The target is a MULE transposase N-terminal all-beta domain-containing protein from Noccaea caerulescens, possibly just one domain of it. The site consists of strands and neighbouring loops, and the binder is a nanobody, numbered sequentially rather than by an antibody scheme.

Target sequence: MSNNTIIHFKFQDRPYSLLFKTSTEEINMSMLEARICKKVGLDENRMKLKLYYTPLLVGNQEPWIISDDEDLSVYLNSIDNENRRCLLAWFFYSP

Starting nanobody: EVQLVESGGGVVQPGGSLRLSCVASRISYRLELMAWYRQTPGNQRDWLATINDDGSTQYADSVKGRFTVSRDNAKNTVYLQMNSLRPEDTALYYCRDDFRQYWGQGTLVTVSS

At the outset, the nanobody's Leu33 and Asn52 rest on target Phe91, while its CDR3 loop meets target Tyr52, Glu62, Pro63 and Ile65. All structures and binding effects here are model predictions, and experiments might disagree. Each variant is built on and compared with the incumbent, the best design so far.

For the L33Y/D98G variant, binding probably deteriorates sharply. In the incumbent, Leu33 in CDR1 lies against target Phe91, and Asp98 in CDR3 makes a backbone hydrogen bond to target Tyr52. Tyrosine adds bulk and glycine loosens the backbone, but the variant cannot be placed reliably, so neither can be singled out.

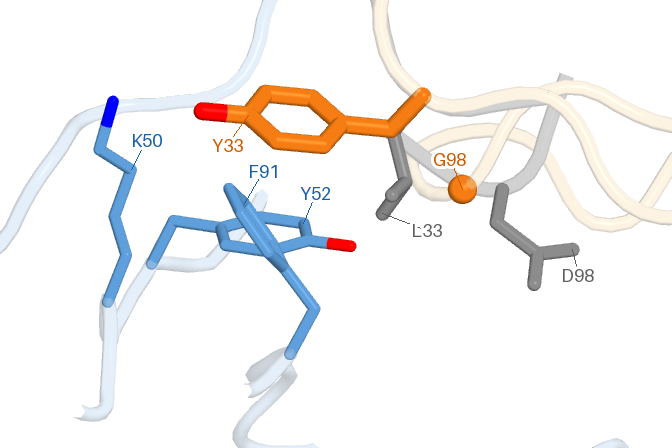
L33Y/D98G laid onto the incumbent's pose near target Lys50, Tyr52 and Phe91, with old side chains gray, new ones orange and target residues blue. Only one of the repeated predictions is pictured each time, with dashes for its possible hydrogen bonds; the text goes by what most predictions agree on, which may be fewer bonds.

D98W/R100L/Y102S is a large predicted loss for binding. These CDR3 substitutions put a big ring at position 98, remove the charge that pairs Arg100 with target Glu62, and shorten Tyr102, which leans on target Gln61. No dependable pose emerges, though the missing salt bridge is one plausible cost.

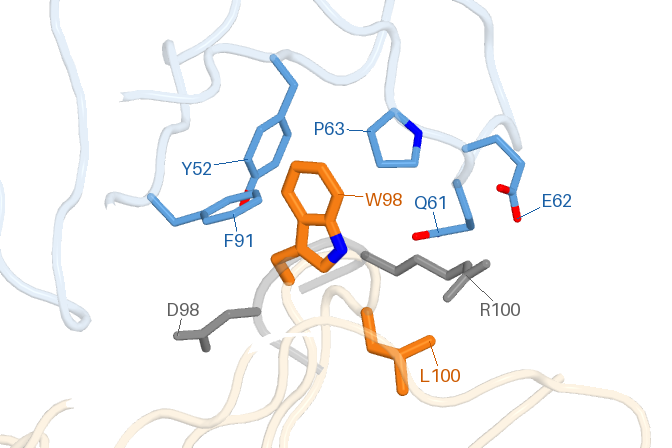
D98W and R100L laid onto the incumbent's pose near target Tyr52, Glu62 and Pro63.

In silico, L33F/F99L/R100N should lower affinity greatly. The incumbent's Phe99, in CDR3, covers a hydrophobic patch of target Tyr52, Pro63 and Ile65. This variant shrinks that residue, enlarges the one facing target Phe91 and again gives up the arginine. Its placement is too uncertain to separate these effects.

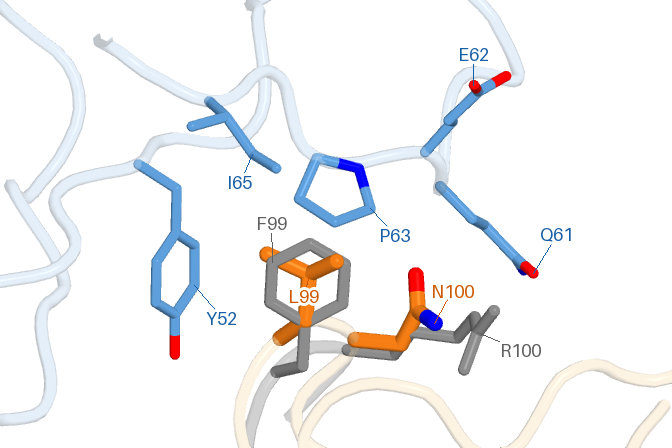
F99L and R100N beside target Tyr52, Glu62, Pro63 and Ile65.

For Q58N/F99L, binding probably weakens a great deal. Gln58 in CDR2 sits against target Phe92, so both substitutions reduce side chains that touch the target. The model finds no convincing arrangement, and the result speaks only to this pair in this background.

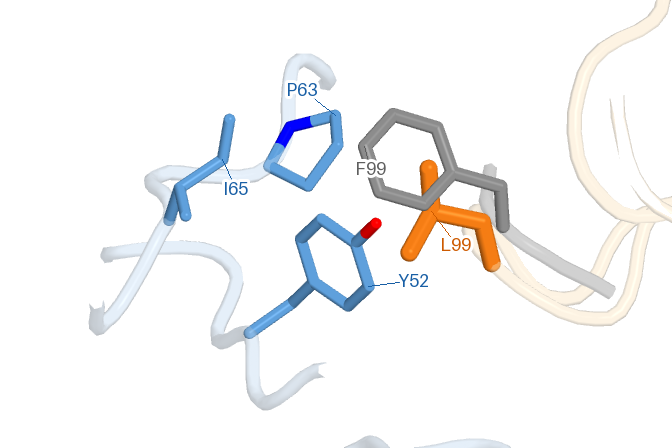
F99L beside target Tyr52, Pro63 and Ile65.

N52Y/Q58E/R100E is a heavy loss for predicted binding. It replaces the small CDR2 residue on target Phe91 with a ring and puts an acid by target Phe92. It also reverses the charge facing target Glu62, which could turn attraction into repulsion, although there is no trustworthy pose to check.

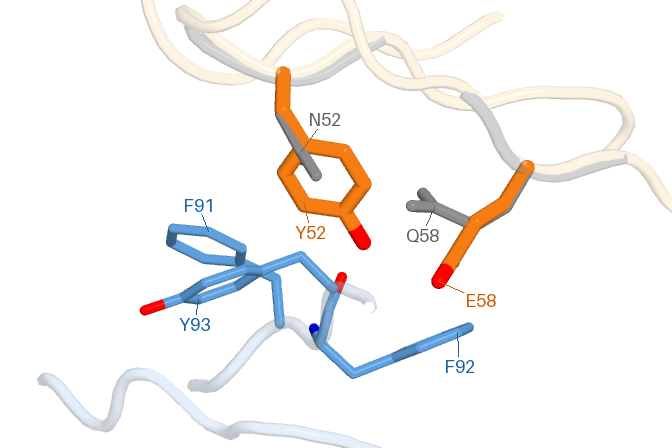
N52Y and Q58E laid onto the incumbent's pose near target Phe91, Phe92 and Tyr93.

In silico, L33I/N52L/R100F should cut affinity severely. Hydrophobic residues might seem natural partners for target Phe91 and Pro63, yet the complex is left unresolved. Greasiness alone appears insufficient, and phenylalanine cannot reproduce the arginine's salt bridge.

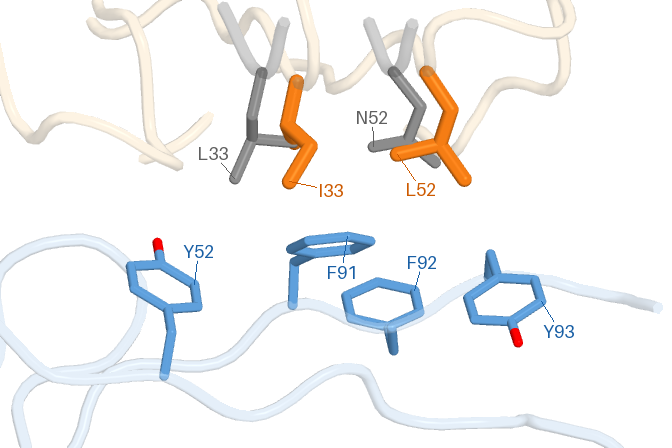
N52L and L33I beside target Tyr52, Phe91 and Phe92.

For the N52Y/S56D variant, binding probably falls steeply. Ser56 in CDR2 only grazes target Tyr93 in the incumbent. Tyrosine at nanobody position 52 has now accompanied a poorly defined complex twice, hinting that it is too large, but it has not been tested alone.

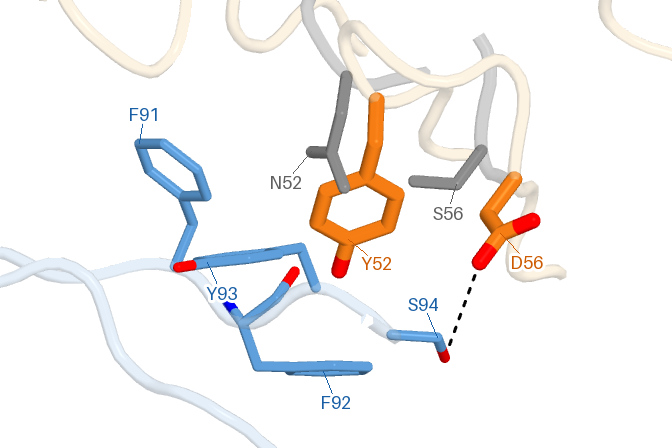
N52Y and S56D beside target Phe91, Phe92 and Tyr93.

N52D/S56N/F99L is a predicted gain for binding and becomes the incumbent. Asp52 keeps the asparagine's size and its contact with target Phe91 while adding a salt bridge to target Lys50, which the nanobody's Asp53 and Asp54 also engage. Asn56 settles against target Tyr93. Leu99 retains target Tyr52 and Pro63 but no longer reaches Ile65.

The pose shifts as well. Nanobody Thr50 meets target Phe91, and nanobody Glu32 lands on target Pro63, close to the like-charged Glu62. The Asp98 hydrogen bond disappears, as does a salt bridge from framework Asp46 to target Arg14. Since F99L also occurs in variants that fared badly, the CDR2 substitutions are the likelier source of the gain.

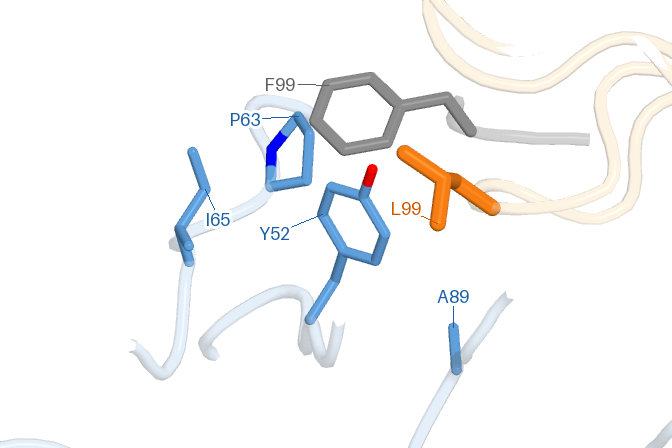
F99L beside target Tyr52, Pro63, Ile65 and Ala89.

In silico, T50W/D54E should reduce affinity drastically. Both sit in CDR2, where Thr50 touches target Phe91 and Asp54 pairs with target Lys50. Tryptophan may crowd the interface, or the longer acid may fit poorly. With no reliable pose, both remain guesses.

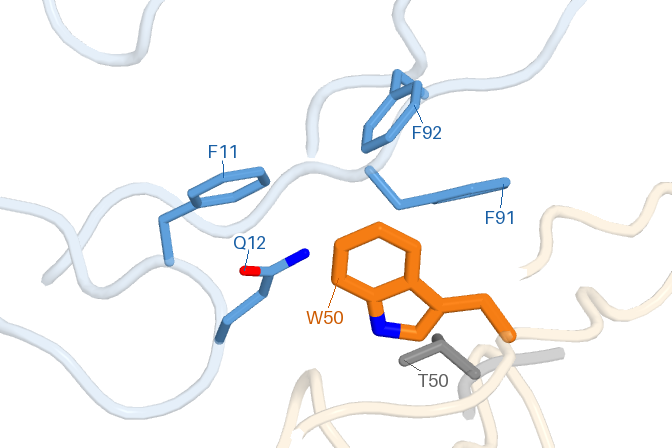
T50W beside target Phe11, Gln12, Phe91 and Phe92.

For D53E/L99H, binding probably worsens greatly. Glutamate preserves the charge facing target Lys50, whereas histidine brings polarity to the spot where Leu99 covers target Tyr52 and Pro63. Chemistry makes histidine the stronger suspect, but the model cannot settle on a complex.

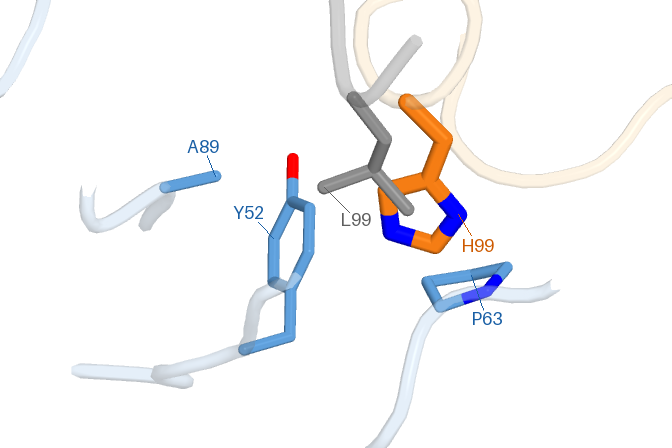
L99H beside target Tyr52, Pro63 and Ala89.

E32L/Q58N is a large predicted gain and takes over as the incumbent. Leucine at CDR1 position 32 removes the acid next to target Glu62 and spreads across target Tyr52, Pro63 and Ile65, plausibly a much better match for that hydrophobic patch. Asn58 stays on target Phe91 and now hydrogen-bonds to the backbone of Phe92, where glutamine simply packed.

The nanobody moves again. Its Asp52 packs against target Lys50, its Asp53 and Asn56 gain hydrogen bonds to target Tyr52 and Tyr93 respectively, and framework Tyr37 and Trp47 leave the region of target Gln12 and Asp13. Q58N fared badly in an earlier combination, so any benefit from it seems to depend on context.

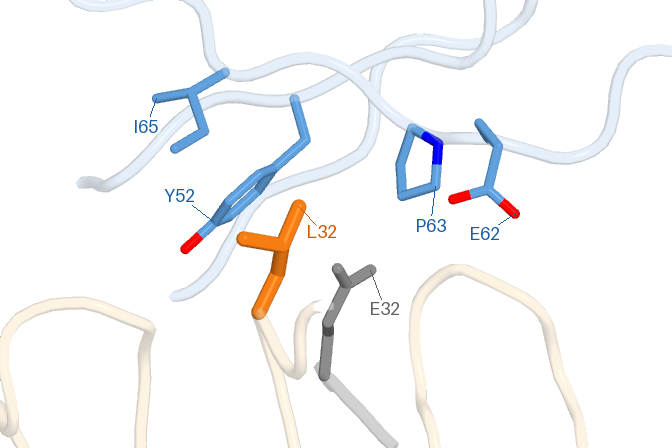
E32L beside target Tyr52, Glu62, Pro63 and Ile65.

In silico, L32Y/L33R should lower affinity substantially. Tyr32 touches only Pro63 of the target patch that leucine covered. Arg33 stays on target Phe91 and adds a hydrogen bond to the backbone of Trp90, but nanobody Asp52 loses target Lys50 and Asn58 loses its hydrogen bond. The larger CDR1 residues seem to disturb CDR2, costing more than the new bond returns.

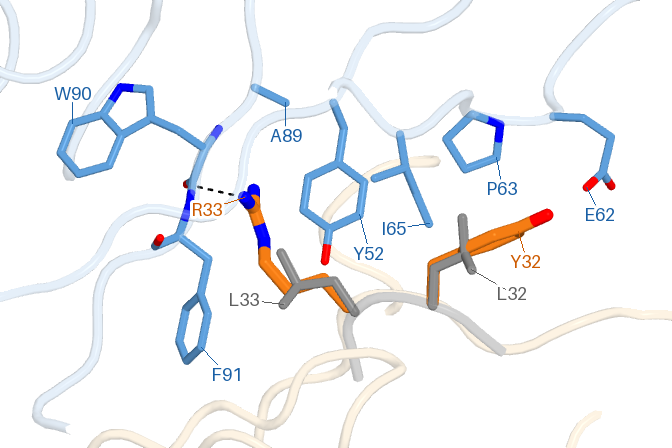
L32Y and L33R beside target Tyr52, Pro63, Ile65, Trp90 and Phe91.

For the S28T/D52L/D54G/Q101E variant, binding probably declines severely. Ser28 in CDR1 and Gln101 in CDR3 make no lasting contact, while Asp52 and Asp54 both pair with target Lys50. Stripping those acids is the most natural explanation, although the variant's position on the target is undetermined.

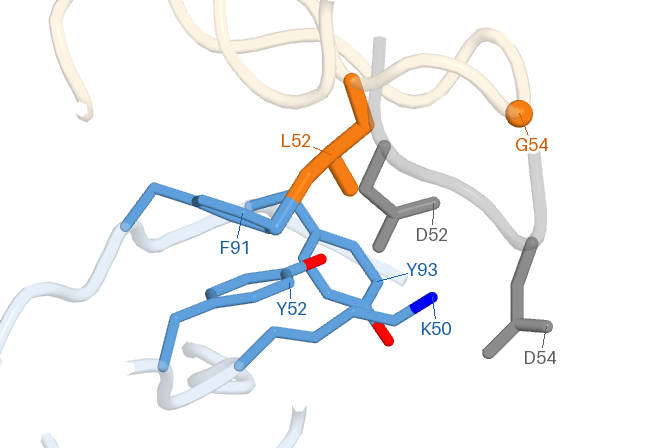
D52L and D54G beside target Lys50, Tyr52, Phe91 and Tyr93.

Y29D/D53E/Q101E/Y102A is a predicted gain for binding and is carried forward. Glu53 keeps the salt bridge to target Lys50 and the hydrogen bond to target Tyr52, and its extra methylene lets it lie against Tyr52 and Ile65. That may explain the gain, and it casts further suspicion on histidine in D53E/L99H, though D53E is never isolated.

The other substitutions show no evident benefit. Glu101 and Ala102 have no steady partner, the old Tyr102 having only brushed target Gln61, and Asp29 in CDR1 brings a like charge near target Glu62. Nanobody Asp52 also stops packing against target Lys50, while keeping its salt bridge.

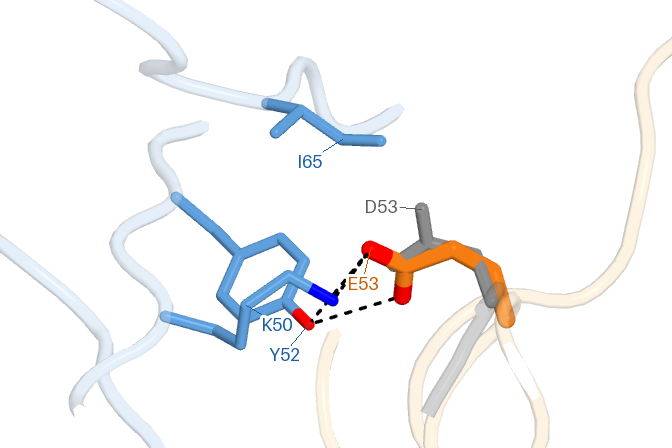
D53E beside target Lys50, Tyr52 and Ile65.

In silico, L32I/E53D/T57L should lower affinity. Ile32 holds target Tyr52 and Pro63 but misses Ile65. Asp53 retains the polar bonds of glutamate without its packing on target Tyr52 and Ile65. Leu57 in CDR2, like the threonine before it, only skims target Phe91 and Tyr93. The decline therefore plausibly reflects poorer coverage of the hydrophobic patch.

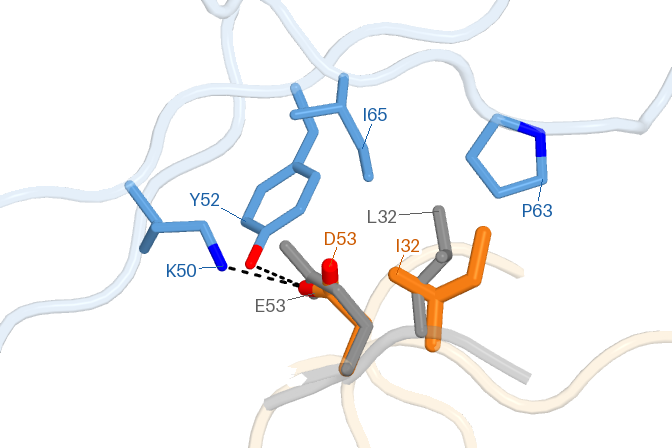
E53D and L32I beside target Lys50, Tyr52, Pro63 and Ile65.

For E53I/R100Y/E101Q, binding probably deteriorates markedly. Ile53 makes no persistent contact, forfeiting everything the glutamate did. Tyr100 lies against target Glu62 and Pro63 but cannot form a salt bridge, and position 101 remains unengaged. The loss of charge pairing at both target Lys50 and Glu62 is the likely cause.

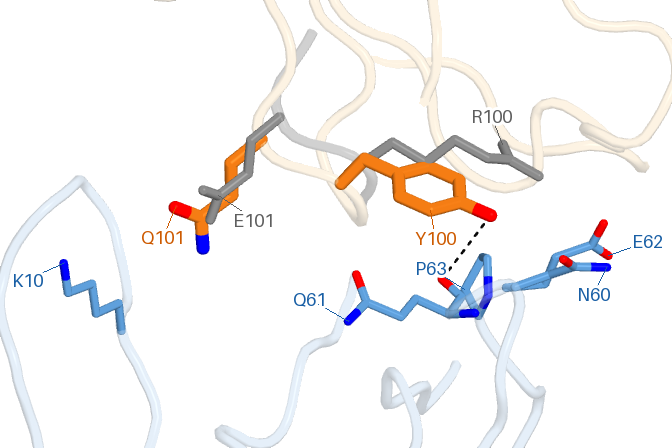
R100Y and E101Q near target Gln61, Glu62 and Pro63.

The best design overall combines N52D/S56N/F99L, E32L/Q58N and Y29D/D53E/Q101E/Y102A. It is predicted to bind far better than the starting nanobody, and its interface is modelled with confidence.

Final nanobody: EVQLVESGGGVVQPGGSLRLSCVASRISDRLLLMAWYRQTPGNQRDWLATIDEDGNTNYADSVKGRFTVSRDNAKNTVYLQMNSLRPEDTALYYCRDDLREAWGQGTLVTVSS

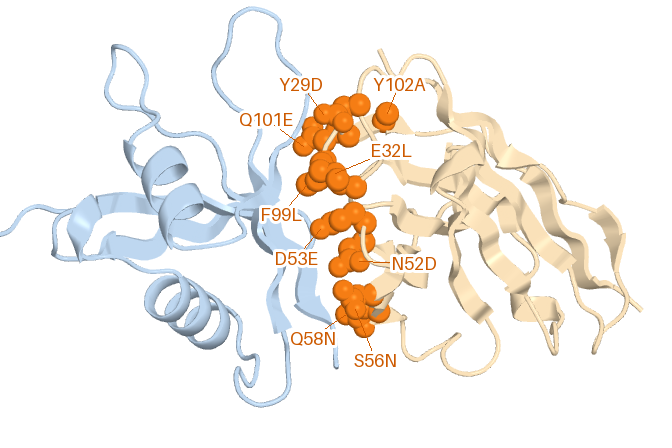
The final complex, with the target pale blue, the nanobody pale orange and side chains that differ from the start as orange spheres.

The predictions favor a binder that covers the target's hydrophobic patch and pairs with the charges on either side. Target Tyr52, Pro63 and Ile65 suit leucine at nanobody position 32, supported by Leu99. Target Lys50 suits acids at nanobody positions 52 to 54, preferably glutamate at 53, which is long enough to pack as well. Target Glu62 suits Arg100, and every variant that replaces this arginine fares far worse, though always with other substitutions present. Along the strand from target Phe91 to Tyr93, modest side chains do well, with Leu33 and Thr50 for packing and asparagines at 56 and 58.

The predictions discourage bulky residues at nanobody positions 32, 33, 50 and 52, histidine at 99, and removal of the acids facing target Lys50. An acid at nanobody position 32 also seems unfavorable, although Asp29 is tolerated near the same target glutamate. Because the substitutions come in groups and the pose shifts along the way, these preferences are inferences that apply best to the final arrangement.